Client: The target is an SseB protein N-terminal domain-containing protein from Actinopolyspora, possibly just one domain of it, and the binder is a nanobody.

Target sequence: MGSVSVGGEVAEAARRLHADECSLAEFLPVFAAGFFYTRTSAESPKLFVADVSSQGCWACVFTTKQRLASHAGECDYLGLSGGEFARFVPADVGLVIDVEDEHAVSLPPSVLAEVATMPLAEEE

Starting design: QVQLVESGGGLVQPGGRLRLSCAASGFTGDIVPMQWYRQSPGTERELVAAIIVRTGYADYGDSVKGRFTISRDNAKTTVYLEMNSLKPEDTATYYCSAWDRDGRYWGRGTQVTVSS

Structure prediction before any mutation:
Amino acid sequence: MGSVSVGGEVAEAARRLHADECSLAEFLPVFAAGFFYTRTSAESPKLFVADVSSQGCWACVFTTKQRLASHAGECDYLGLSGGEFARFVPADVGLVIDVEDEHAVSLPPSVLAEVATMPLAEEE
Amino acid sequence: QVQLVESGGGLVQPGGRLRLSCAASGFTGDIVPMQWYRQSPGTERELVAAIIVRTGYADYGDSVKGRFTISRDNAKTTVYLEMNSLKPEDTATYYCSAWDRDGRYWGRGTQVTVSS
């Protein structure tokens, strides 16, 4: 059984995706096994979601707590694997991975639905 | 109905140990991330520890690393916070928090008092 934390592997896969050196089908297993952090707040009972007009609603996830903090400042967070996030966010919400990085990746809801059909990694 | 029930708080001397429990019920999905927070009067709630119940992956706040351990039972319905080398500054109400797809839930809290 594999581990759930592969931050550097996600970043390299994102670079390769942007460079057309791998397909989305090759990226998704790396995303599913990766570990990510999203901003939360003690005052908010729901995940933060941005309404990006004609592009729909998106949640930002980050491969490191440092990237989250650079984006949102010191804040509470929720950490999950990519496969867990794909099942966890509302069905009409997409994900943006490392939104301020030069190789940010956007996964629309239809792609997340596909990830949600993949097996979750078991504990080791 | 979702419920989180904390137990195990109490009065303990500095250097002592306590084990807190949080029993979770009523969740409909398999993914239930769980966290411990604490709050002293006049302060903001502080994230103490977090666990991914399904995998056991754990993370800790800086002030408790090396002293506290978060874990879960085999049935993955209860999480624990084992607190060692307790200090007066650990005195707080400790809250369990859990998430499902619909949002976050809180327990009522359990009091931990570390006093000589």

How does the nanobody sit?

Consultant: Every structure and binding outcome here comes from computation, not measurement. Numbering runs sequentially along each chain, without an antibody scheme.

In CDR1, I31 lies against the target's helical E84, R87 and F88, and P33 against L78 and F88. In CDR2, I52 and Y57 meet the target's strand residue F35, R54 pairs with target E84, and D59 forms a salt bridge with target K65 and a hydrogen bond with Y77. In CDR3, W99 nestles between the target's T40–L47 loop, L78 and F88, while R104 lies along P45 of that loop, their backbones hydrogen bonded.

Client: What does G56A+D59W+D100E do?

Consultant: It is expected to reduce affinity sharply, and no reliable complex emerges. Binder G56 and D100 have little contact to lose, but tryptophan cannot reproduce D59's charge pairing with target K65. That is a plausible cause, though untested alone.

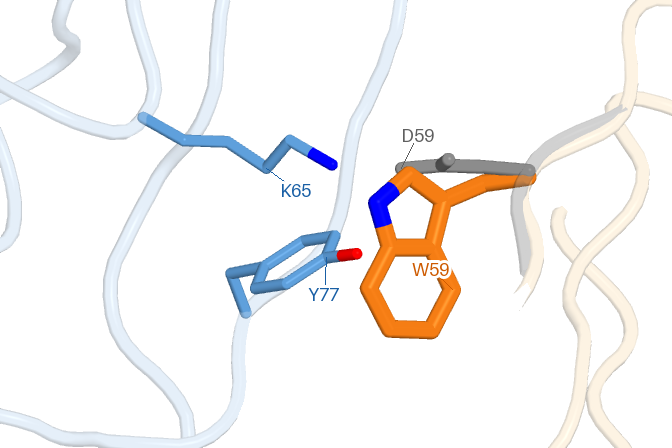
D59W is laid onto the earlier pose near target K65 and Y77, with the old side chain gray, the new one orange and target residues blue. Dashes in these pictures mark polar contacts in a single prediction; only those that persist from model to model count as bonds in the text.

Client: And Y57K+D59G+R104K?

Consultant: Computed binding goes down steeply, leaving the pose uncertain. The mutant gives up the ring against target F35, the carboxylate facing target K65 and the arginine along target P45. Any of these could matter.

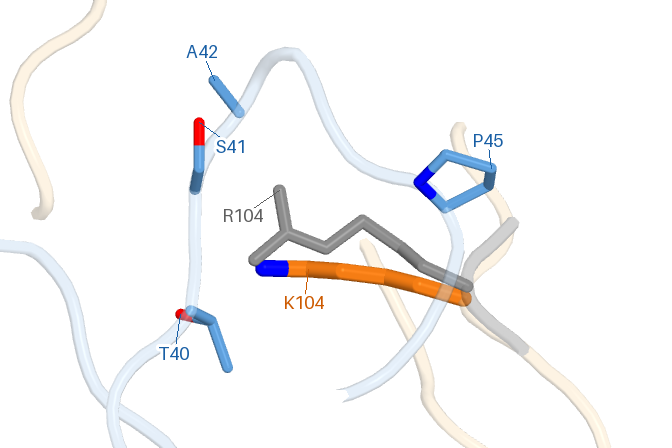
R104K is overlaid on the earlier pose beside target S41, A42 and P45.

Client: What about G56Y+R101M+G103V?

Consultant: This is predicted to be strongly deleterious, with no dependable placement. Binder R101 normally bonds to the backbone of target V89 and rests against P90, and methionine lacks its side-chain donors. Replacing the glycines may also strain CDR2 and CDR3.

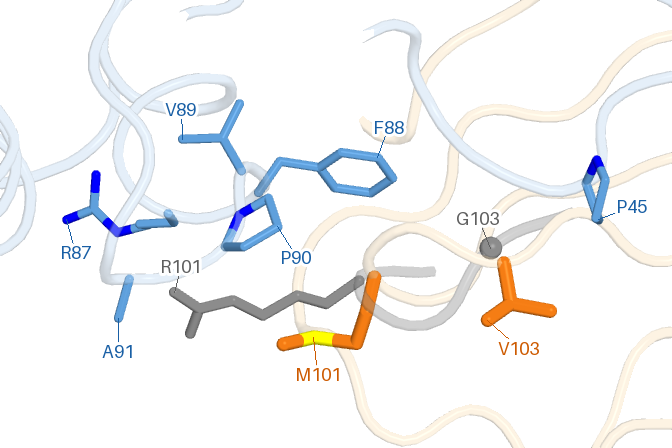
R101M and G103V are placed on the earlier pose near target P45, V89 and P90.

Client: How does V32F+I52T+T55Y fare?

Consultant: It is predicted to bind more tightly and becomes the working design. In CDR2, T55 only grazes the target, whereas Y55 lies against target S81, E84 and A121. T52 keeps isoleucine's contacts with target F35 and L80, and F32 makes no steady contact. The added aromatic surface at 55 may outweigh the salt bridges lost from binder R54 and R72, but no mutation can be credited individually.

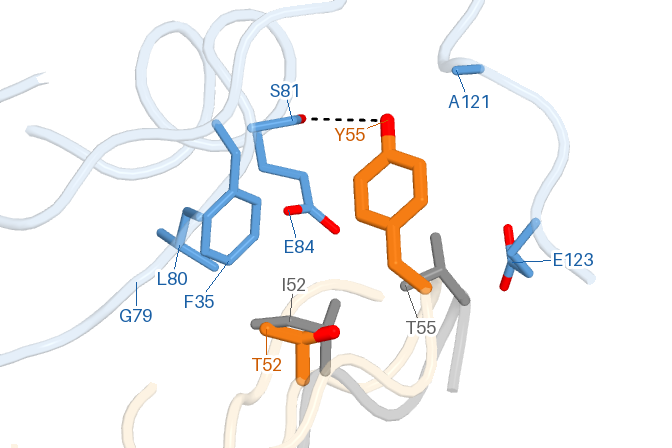
I52T and T55Y are shown with target F35, L80, S81, E84 and A121.

Client: What happens with I31R?

Consultant: It is computed to be highly unfavorable. Isoleucine covers target L80, E84, R87 and F88, but arginine leaves that patch for E123, and binder R101 loses its hold on target V89 and P90. A positive charge probably suits neither the hydrophobic patch nor neighboring R87.

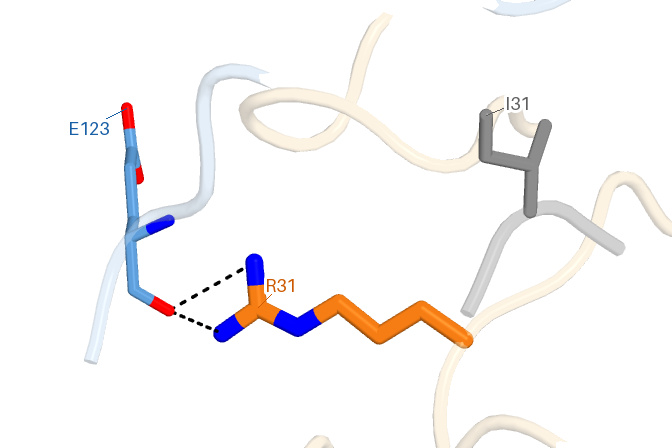
I31R is shown near target E123, with the old binder laid onto the new pose.

Client: And R54S+D59E+R104Y?

Consultant: The mutant is predicted to bind far more weakly, without a trustworthy pose. Serine shortens the side chain touching target L120, and glutamate lengthens the one pairing with target K65. Tyrosine replaces R104, which in the working design also bonds to the backbone of target S41. Their effects cannot be separated.

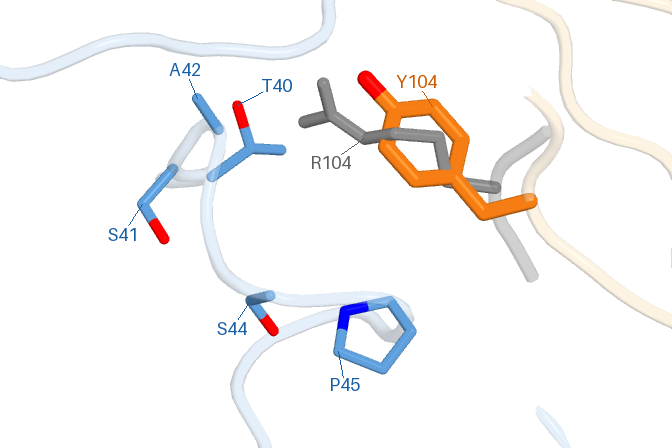
R104Y is superimposed on the earlier pose beside target S41, S44 and P45.

Client: What does R104V do alone?

Consultant: Computed binding drops heavily, and the model finds no convincing arrangement. Valine's side chain cannot donate a hydrogen bond to target S41 and offers less length to lay along P45, suggesting that this CDR3 arginine anchors the target's loop.

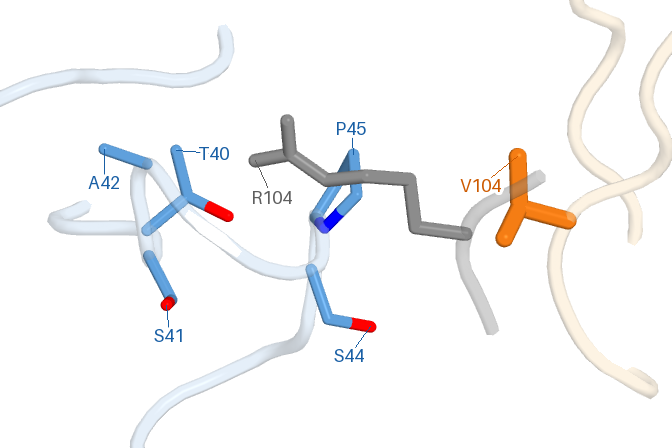
R104V is shown with target T40, S41, A42, S44 and P45.

Client: How about I31L+Y55I+G103N?

Consultant: That is expected to reduce affinity greatly. L31 loses target L80 and F88, and I55 loses S81 and A121. In CDR3, N103 gains a hydrogen bond and D102 a salt bridge to target K46, but these apparently cannot offset the lost packing.

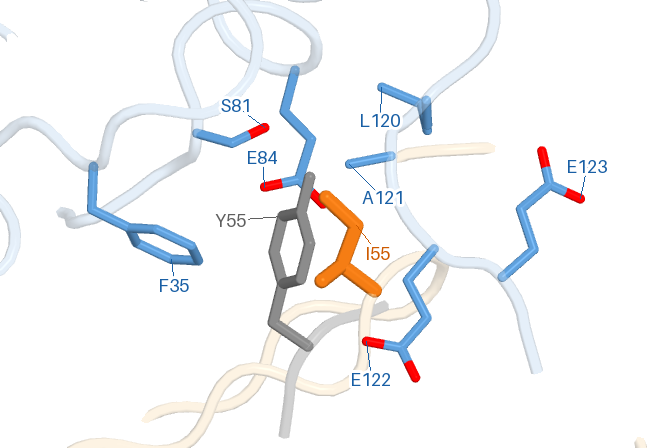
Y55I is shown near target S81, E84 and A121.

Client: And Y55F?

Consultant: It is predicted to be about neutral, so Y55 stays. Phenylalanine gives up the contacts with target S81, E84 and A121 and only brushes E123. The hydroxyl seems dispensable, and so do those particular contacts, which tempers the case for them in the earlier mutants.

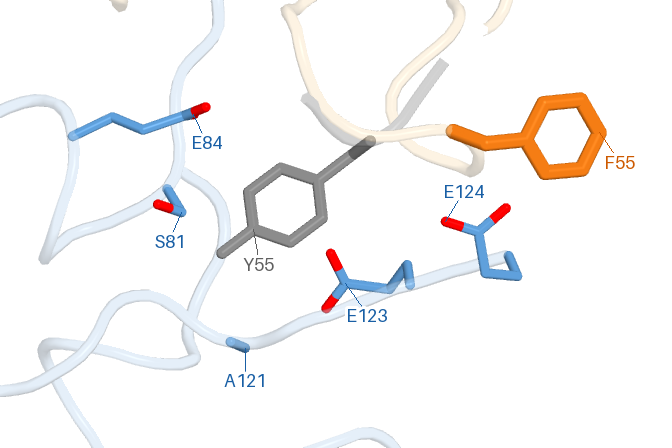
Y55F is shown with target S81, E84, A121 and E123.

Client: What about I31F?

Consultant: Computed binding goes down. The ring retains target E84 and F88 but loses L80 and R87. Hydrophobicity alone seems insufficient, and isoleucine's compact, branched shape probably fits this patch better.

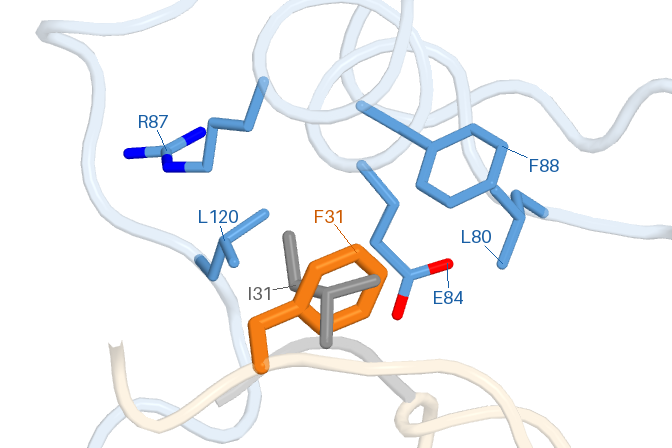
I31F is shown among target L80, E84, R87 and F88.

Client: And T52L?

Consultant: It is predicted to be deleterious. Leucine still touches target F35 but trades L80 for G79. Both threonine and the original isoleucine branch close to the backbone and reach L80, so that shape may suit this spot.

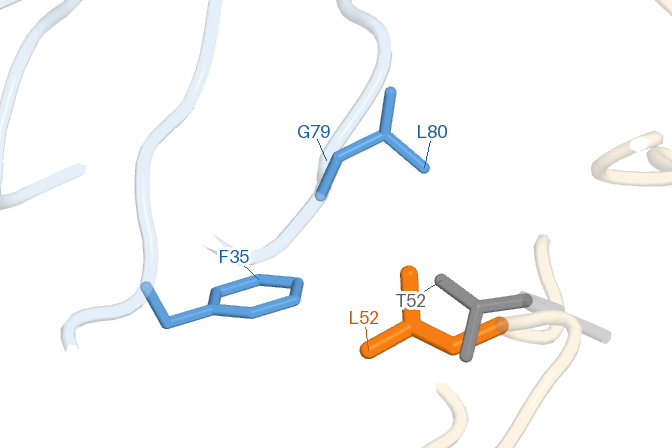
T52L is shown beside target F35, G79 and L80.

Client: What does P33A do?

Consultant: It is expected to enhance affinity and joins the working design. Proline presses against target L78, L80 and F88, while alanine just skims the leucines. The larger change is next door: binder F32 now engages target L80, R87 and F88, as I31 lets go of E84, R87 and F88. Removing proline's ring probably lets CDR1 rearrange and put its aromatic side chain on the hydrophobic patch.

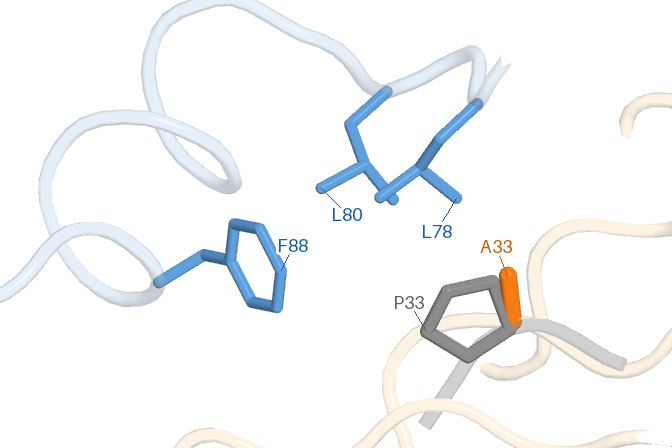
P33A is shown with target L78, L80 and F88.

Client: And A33L?

Consultant: It is computed to be very unfavorable, with no credible complex. Alanine sits close to target L78 and L80, so a bulky branched side chain could crowd them or displace binder F32.

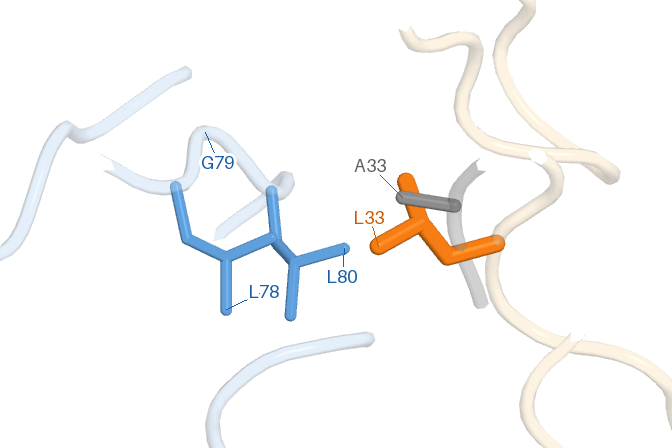
A33L is shown near target L78, G79 and L80.

Client: How does Y57R fare?

Consultant: Computed binding goes up, and R57 is carried forward. Arginine keeps the contact with target F35 but drops tyrosine's packing and backbone hydrogen bond at target V4, while binder Y55 leaves target L120. These contacts do not explain the gain, although a positive charge may suit the acidic target.

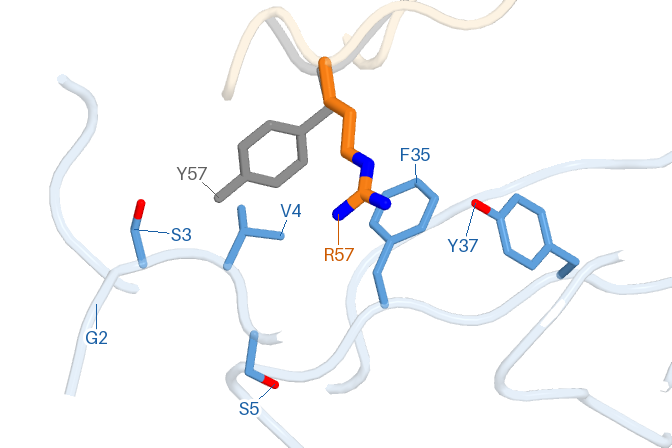
Y57R is shown with target V4, F35 and Y37.

Client: What about V53I+Y55F+A58P?

Consultant: The combination is predicted to be beneficial and becomes the working design. Y55, by now lying along target E84 and A121–E123 and bonded to the A121 backbone, gives way to a ring against L120, A121 and E122. Positions 53 and 58 make no steady contact before or after, but might help shape CDR2. Y55F was neutral on an earlier background, so it cannot simply take the credit.

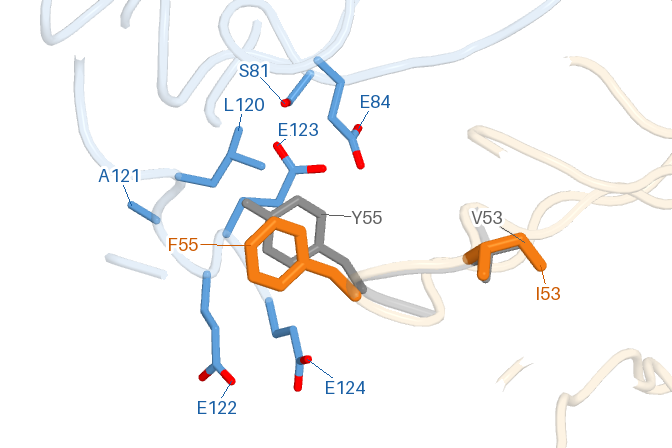
Y55F and V53I are shown near target L120, A121 and E122.

Client: And R104I?

Consultant: It is predicted to bind much more weakly. Isoleucine still touches target P45, but both the hydrogen bond to S41 and the backbone pairing with P45 disappear. Nonpolar contact alone seems unable to secure this loop.

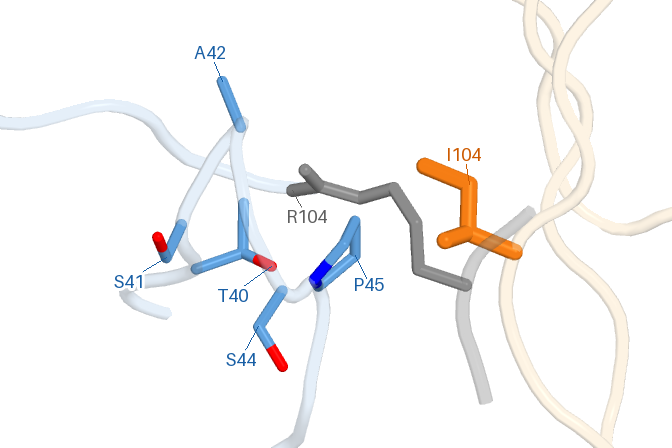
R104I is shown beside target S41, A42 and P45.

Client: What happens with A33R?

Consultant: It is expected to reduce affinity. Arginine lies against target L78 and G79 and bonds to the G79 backbone, and binder R104 gains a salt bridge to target D76. However, binder Q35 loses its bond to the backbone of target Y77. Arginine's flexibility may let it fit more easily than leucine, while still disturbing its neighbors.

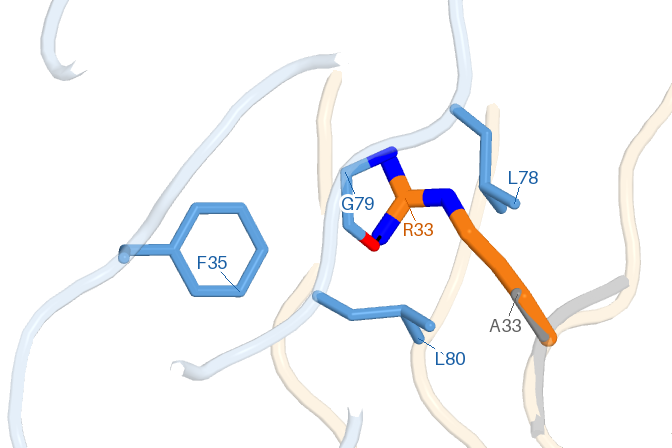
A33R is shown with target F35, L78, G79 and L80.

Client: And R104T?

Consultant: It is computed to be strongly unfavorable, and the binder's placement becomes unreliable. Threonine is polar but probably too short to replace arginine at target S41 and P45. Like valine and isoleucine, it also branches near the backbone, which could hinder the pairing with P45.

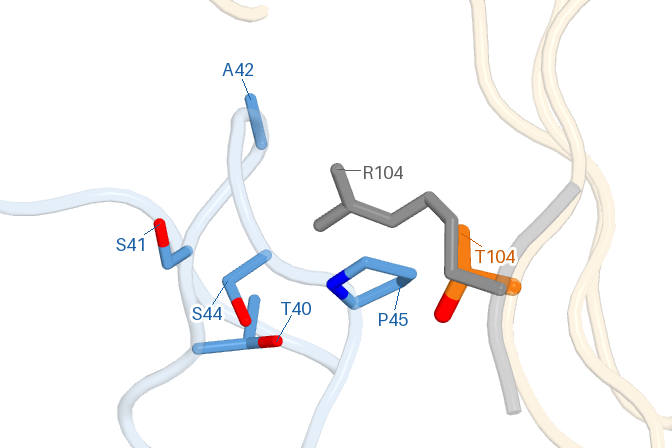
R104T is shown with target T40, S41, A42, S44 and P45.

Client: Which design comes out best overall?

Consultant: The one carrying V32F+P33A+I52T+V53I+T55F+Y57R+A58P. It is predicted to bind far more tightly than the start, with a confidently modeled interface in which R57 also forms a salt bridge with target E123.

Final design: QVQLVESGGGLVQPGGRLRLSCAASGFTGDIFAMQWYRQSPGTERELVAAITIRFGRPDYGDSVKGRFTISRDNAKTTVYLEMNSLKPEDTATYYCSAWDRDGRYWGRGTQVTVSS

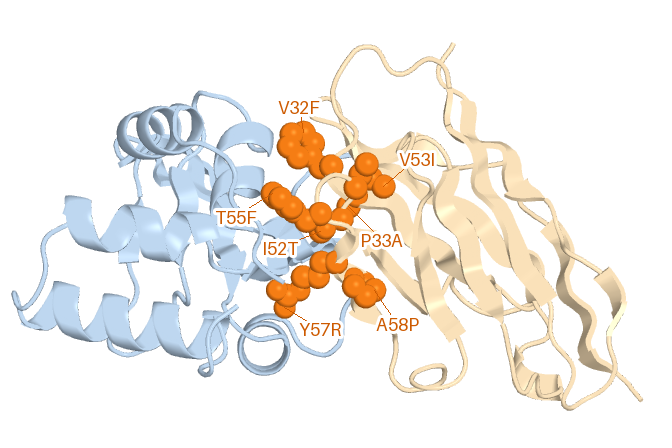
The whole final complex shows the target in pale blue, the binder in pale orange and side chains that differ from the start as orange spheres.

Client: So what does this target want from a binder?

Consultant: The predictions favor hydrophobic cover over target L80 and F88, supplied by binder F32 with a small alanine at 33. At the target's S41–P45 loop, they favor R104, with its reach and hydrogen bonds. Around target F35 and L120–E123, they favor compact T52, an aromatic ring at 55 and arginine at 57.

Binder W99, Q35, D59 and R101 also hold the interface throughout, offering a large ring against target P45, L78 and F88, a bond to the Y77 backbone, an acid for target K65 and a donor for the V89 backbone. None is mutated alone, so their importance is less certain.

The predictions argue against short or branched replacements for R104, bulk at 33, leucine at 52 and, at least while P33 is present, arginine or phenylalanine at 31. New hydrogen bonds or salt bridges are no guarantee of a predicted gain when established contacts are lost in exchange.